The target is a DUF4325 domain-containing protein from an unclassified Methanimicrococcus: MVNILTNTLNICKIIDSEFAVSFENGEKVYSEIKREIGNHGKVILSFAGISKAIPAFFSFLILVPEDFEGSQIRDLIEFKDMSEDHENIIDMVIVHTQKYHQDPEAYNSTFGSMLEI

The starting binder is an antibody Fv: VH: EVKLLESGPGLVQPSQTLSLTCTVSGFDIEFRIVSWVRQPPGKGLEWIAAIMFFGDEDYNSALKSRLSINRDTSKSQVFLKMNSLQTEDTAIYFCTRVTLVSSKIYWGPGTMVTVSS VL: DIQMTQSPPSLSASLGDKVTITCQASQDIRKRLAWYQQKPGKAPRQLIRYRSQLELGTPSRFSGSGSGRDFSFSISNVASEDIASYYCLQLYGPLTFGAGTKLEIK

Co-folded model of the target and the binder:
Amino acid sequence: MVNILTNTLNICKIIDSEFAVSFENGEKVYSEIKREIGNHGKVILSFAGISKAIPAFFSFLILVPEDFEGSQIRDLIEFKDMSEDHENIIDMVIVHTQKYHQDPEAYNSTFGSMLEI
Amino acid sequence: EVKLLESGPGLVQPSQTLSLTCTVSGFDIEFRIVSWVRQPPGKGLEWIAAIMFFGDEDYNSALKSRLSINRDTSKSQVFLKMNSLQTEDTAIYFCTRVTLVSSKIYWGPGTMVTVSS
Amino acid sequence: DIQMTQSPPSLSASLGDKVTITCQASQDIRKRLAWYQQKPGKAPRQLIRYRSQLELGTPSRFSGSGSGRDFSFSISNVASEDIASYYCLQLYGPLTFGAGTKLEIK
């Protein structure tokens, strides 16, 4: 691990809030994630200062395999400063992203859009 | 504090159905991955099944035809059923909570199941 | 499924020795590997997660390294309380364990 310039993105600073609960702010965070991965190959995403989050806020991560040549979320994004509730949300997004990309039609007919969670 | 406690029949006969219960506290099973792992006497550990968010189920492919997993979120209980028991199904059965993003597993103390005539 | 090939199946060591256990994955699992200690009659105890991160309460004489497909676990200065079986676990896909290594003290 020679390049230690991997930036840490702090969610609460990007959205100027302790509440990670809106689609608009979720998209803003994902735009920052894409930029950092494009520049540095990976990114660290910190939950420091976040008191509430919902799965829909992170639903844009379902696009990681499409945006990054089939990469998994965990290949490109390291998560830090998580509570147990935050870990649960990210695990849910990881699993559902894998299921979606294995068979999108079956996923949509069974679970609907992750953005509706 | 995360706790998991297995309960089961102890001794069962071949061809019967095994029913195991995992009762948990310290977390909400609706939002966590709960799994079962077994260990035959003197042998290694084998993952069996998991139940995940929204009741999604995942099974060890070699055992899938004999297994079902389900849960009662209001009672904080996860259930494992294994049909057509054989003597090689004799093992200690552990209930676990899995966190993928942090690569951490919480274990119950296990319950011994002996399959014998 | 991802297969984990763990070796050796058993080790005999003297107090104070350094021992090394290896696991090889059938495919690239990045750093999604944990190491477990299991004493007879007890549930497995996680010692190391994410390849090299010591769990709280794990003595510093334990270590892990590797990535991709090849992983190592070492105990420096083996003590009598280290008598146990040791297992690797991959968490990249559906969970699979190595076959285990039994450590005995001469």

The site is largely helical, with an acidic patch (E84, E87, D91), nonpolar side chains (I90, M92, V95, F111) and the charged pair R74 and D75. Target residues carry no prefix, while H: and L: mark the binder's heavy and light chains, each numbered sequentially. All structures and effects on binding described here come from computation, not experiment.

What does L:G93→L do in CDR-L3 of the starting binder?

The modelled interface improves, and this variant becomes the working design. Glycine has no lasting contact with the target, whereas leucine rests against V95, plausibly covering nonpolar surface. Elsewhere, H:R32 gains a salt bridge with D91.

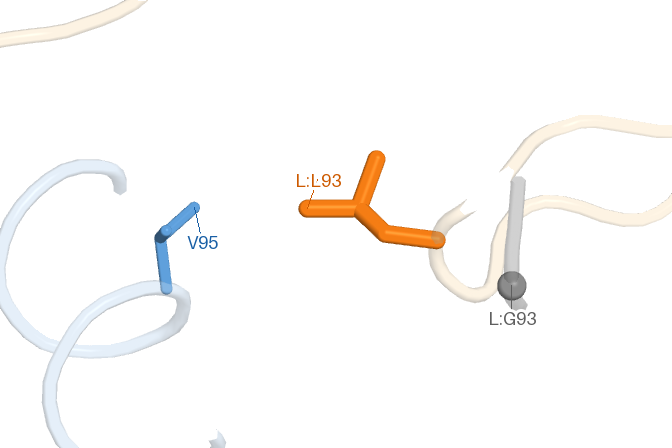
L:G93→L beside V95, with the old side chain gray, the new one orange and the target blue. Dashes in these pictures mark polar contacts in a single prediction; a bond that most other predictions lack is treated as absent in the text.

How does H:S102→N fare in CDR-H3?

It is predicted to be harmless but no real help, so serine stays. Serine only grazes E87, while the longer asparagine hydrogen-bonds to it. Other contacts shift, and losses such as H:T99 against E87 may offset the gain.

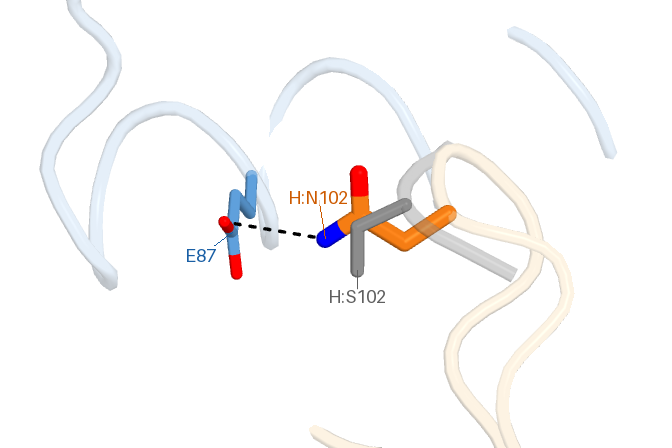
H:S102→N beside E87.

What happens when H:F53→A and H:D56→S are combined in CDR-H2?

The variant is far less likely to bind, by the model, and is dropped. H:F53 lies against D91, M92 and V95, while H:D56 pairs with K99 and touches F111. Smaller side chains probably give up that packing and charge pairing, but the variant cannot be placed reliably, and neither substitution can be blamed alone.

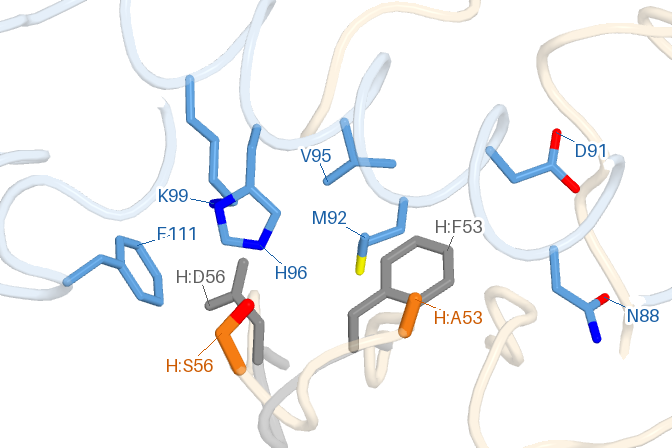
H:F53→A and H:D56→S, with target residues including D91, M92, V95, K99 and F111.

What is the effect of L:L91→I in CDR-L3?

The prediction hardly moves, and leucine is retained. Leucine brushes R74, and isoleucine hydrogen-bonds to it through its backbone. Either residue can offer that backbone group, which may explain the indifference.

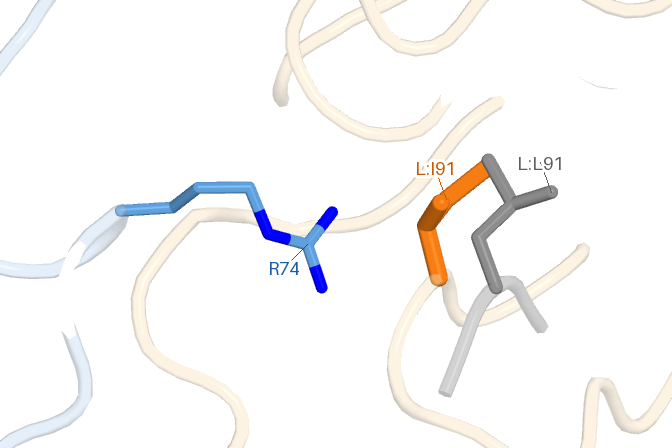
L:L91→I beside R74.

What about H:R32→Y in CDR-H1 together with H:R97→N in CDR-H3?

The pair is predicted to be very harmful and is discarded. In the working design, H:R32 forms salt bridges with E84, E87 and D91 and hydrogen-bonds to N88, while H:R97 also pairs with E84. No dependable arrangement emerges for the variant. Removing both positive charges from an acidic patch is a likely cause.

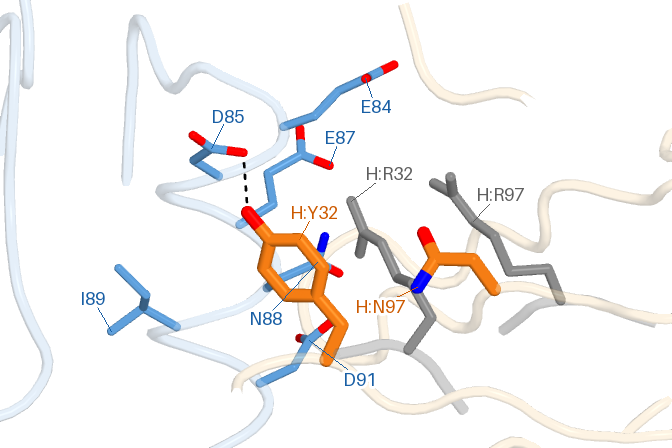
H:R32→Y and H:R97→N, with target residues including E84, E87, N88 and D91.

How does the interface respond to H:L100→R in CDR-H3?

It deteriorates sharply in the model, so leucine stays. The backbone of H:L100 hydrogen-bonds to R74 and D91, but with arginine the binder's placement is uncertain. A long, charged side chain may fit poorly near R74 and the nonpolar I94 and V95.

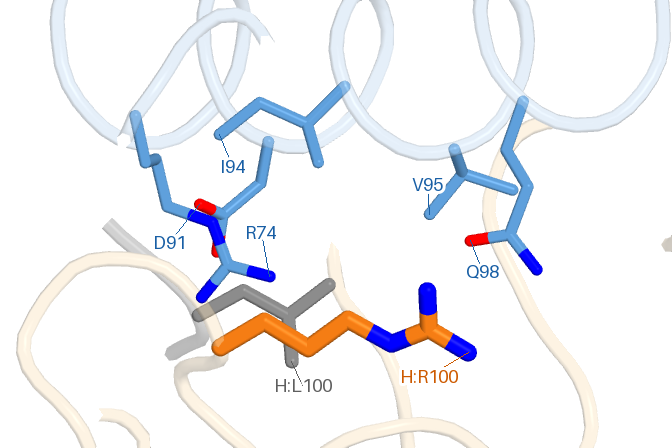
H:L100→R laid onto the earlier design's pose, with R74, D91, I94, V95 and Q98.

What comes of H:F31→D in CDR-H1?

It is predicted to be helpful and joins the working design. Both residues lie against N88, and H:R32 actually loses its hydrogen bond to N88 and its salt bridge with D91. The contacts do not explain the gain.

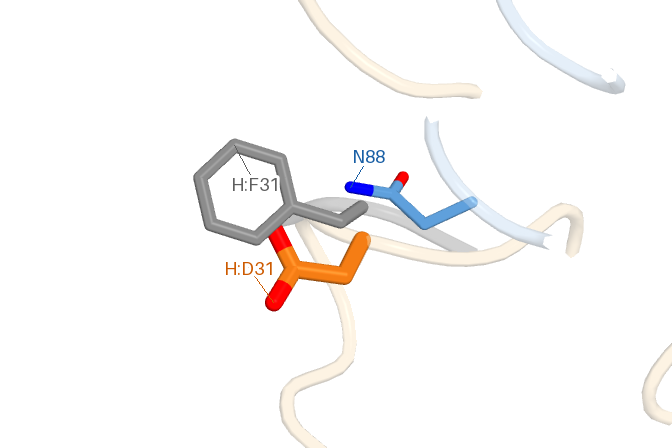
H:F31→D beside N88.

What does L:Y92→F change in CDR-L3?

The modelled interface deteriorates, and tyrosine is kept. Both rings touch Q72, and phenylalanine also reaches Q98, but it lacks tyrosine's hydrogen bond to D75. The hydroxyl appears to be worth more than the added packing.

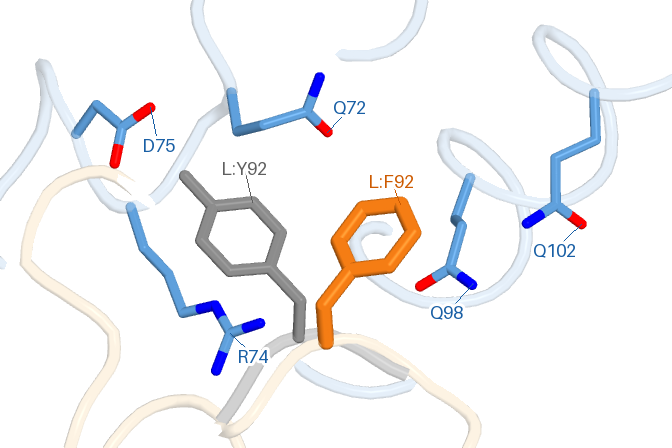
L:Y92→F, with target residues including Q72, D75 and Q98.

How does H:R32→N fare in CDR-H1?

The model makes this variant less likely to bind, and it is set aside. Arginine forms a salt bridge with E84, hydrogen-bonds to its backbone and lies along N88. Asparagine, short and neutral, only skims N88, and H:T99 and H:V101 lose their packing against E87. Losing reach to the acidic patch plausibly accounts for the decline.

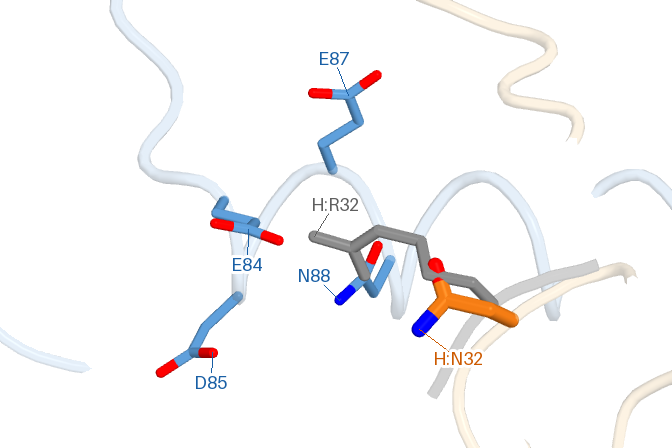
H:R32→N with E84, D85, E87 and N88.

And H:R32→H, combined with L:Y50→F in CDR-L2?

Together they are predicted to be harmless, leaving the working design unchanged. Histidine gives up arginine's bonds to E84 but still lies against it. At L:50, a faint contact with R74 disappears, while elsewhere L:K31 gains a salt bridge with E78 and no longer sits near the like-charged K42. These shifts may compensate, so arginine at H:32 is not indispensable in every setting.

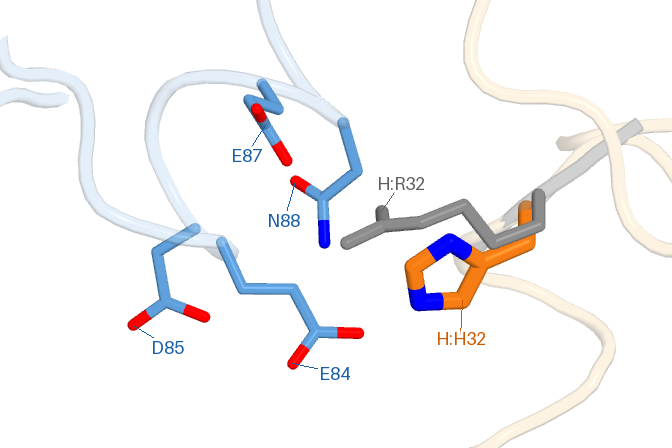
H:R32→H with E84, D85, E87 and N88.

What follows from H:S102→D in CDR-H3?

Binding becomes far less likely, by the model, and the substitution is rejected. Serine's light touch on E87 gives way to a carboxylate close to another carboxylate. The hydrogen bonds from L:L91 to R74 and L:Y92 to D75 also vanish. Since the similarly sized asparagine is tolerated, charge repulsion is the likely explanation.

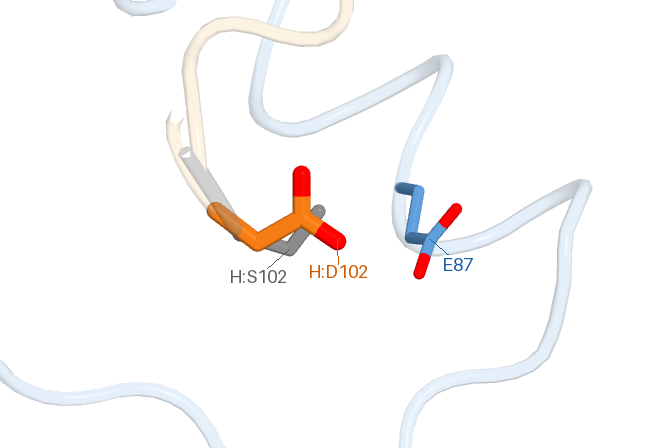
H:S102→D beside E87.

What does H:L100→Q do in the same loop?

It is predicted to be very harmful, and leucine remains. Glutamine keeps the backbone hydrogen bond to D91 and touches I94, but loses the bond to R74. H:M52 also leaves V95, and H:D56 leaves F111. Taken with the arginine result, this suggests that a nonpolar side chain helps seat the loop.

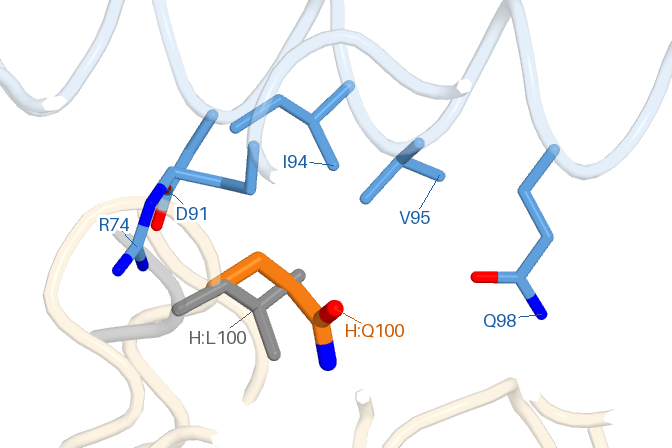
H:L100→Q with R74, D91, I94, V95 and Q98.

How does H:D31→S compare in CDR-H1?

The modelled interface holds steady, so aspartate stays. Serine lies against N88 just as aspartate does. The earlier gain may therefore reflect having a small polar residue in place of phenylalanine, with no need for negative charge.

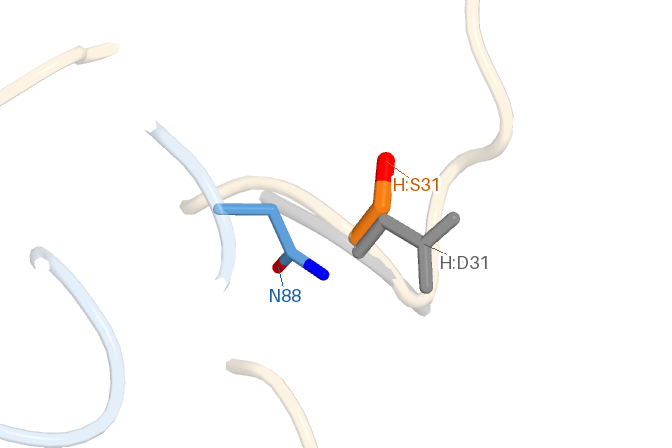
H:D31→S beside N88.

What happens with H:F54→P in CDR-H2?

The substitution is predicted to be harmful and is not kept. Phenylalanine spans M92, H96, F111 and M114, whereas proline makes no sustained contact. Neighbouring H:F53 also loses D91 and V95, so proline may reshape the loop as well as remove a broad packing surface.

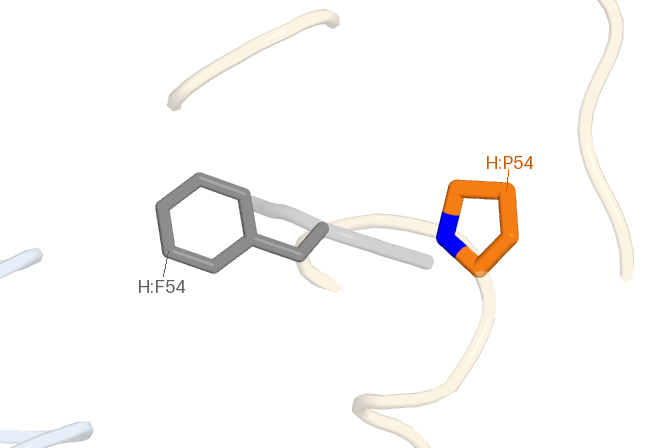
H:F54→P, with the old binder laid onto the new pose and no target residue close enough to draw.

What is the result of H:F53→H in CDR-H2 with L:R32→Q in CDR-L1?

The modelled interface improves, and both enter the working design. Histidine keeps phenylalanine's contacts with D91 and M92, though not V95. Glutamine gives up arginine's salt bridge with D75, but replaces a close approach of positive charges with a hydrogen bond to R74. L:K31 also gains a salt bridge with E78. Relief of repulsion is a plausible contributor, although neither substitution is tested alone.

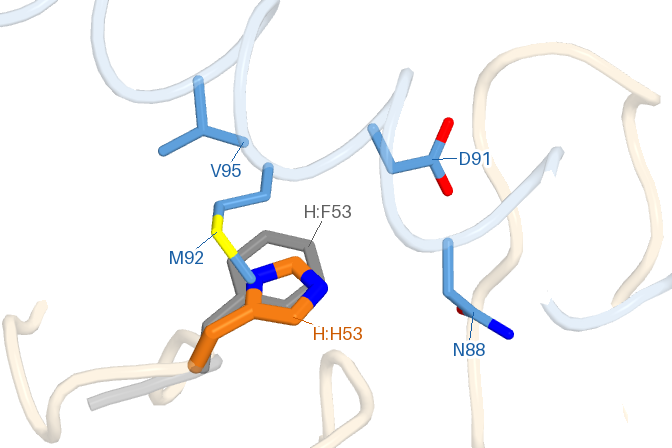
H:F53→H with N88, D91, M92 and V95.

Which design comes out best overall?

It carries H:F31→D, H:F53→H, L:R32→Q and L:G93→L. Its interface is confidently modelled, and it is predicted to be far more likely to bind than the starting Fv.

Its sequence is: VH: EVKLLESGPGLVQPSQTLSLTCTVSGFDIEDRIVSWVRQPPGKGLEWIAAIMHFGDEDYNSALKSRLSINRDTSKSQVFLKMNSLQTEDTAIYFCTRVTLVSSKIYWGPGTMVTVSS VL: DIQMTQSPPSLSASLGDKVTITCQASQDIRKQLAWYQQKPGKAPRQLIRYRSQLELGTPSRFSGSGSGRDFSFSISNVASEDIASYYCLQLYLPLTFGAGTKLEIK

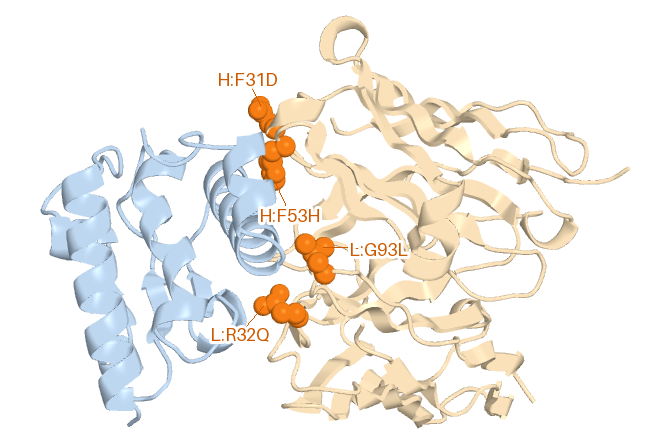
The final complex, with the target pale blue, the binder pale orange and the side chains that differ from the start as orange spheres.

What does this target want from a binder?

The predictions favor positive charge facing E84, supplied by H:R32 and H:R97, though histidine at H:32 is tolerated alongside L:Y50→F. In CDR-H3 they favor leucine at H:100, whose backbone bonds to R74 and D91, while the untested H:V101 nestles among F79, M82, I90 and I94. Rings at H:53 and H:54 cover the surface around M92, and a small polar residue suits H:31. On the light chain, the model prefers tyrosine at L:92 for its bond to D75, leucine over glycine at L:93, and possibly a neutral hydrogen-bonding residue at L:32 opposite R74.

The predictions argue against negative charge at H:102, long polar or charged side chains at H:100, proline at H:54, shrinking H:53 and H:56 together, and removing both arginines from the acidic patch.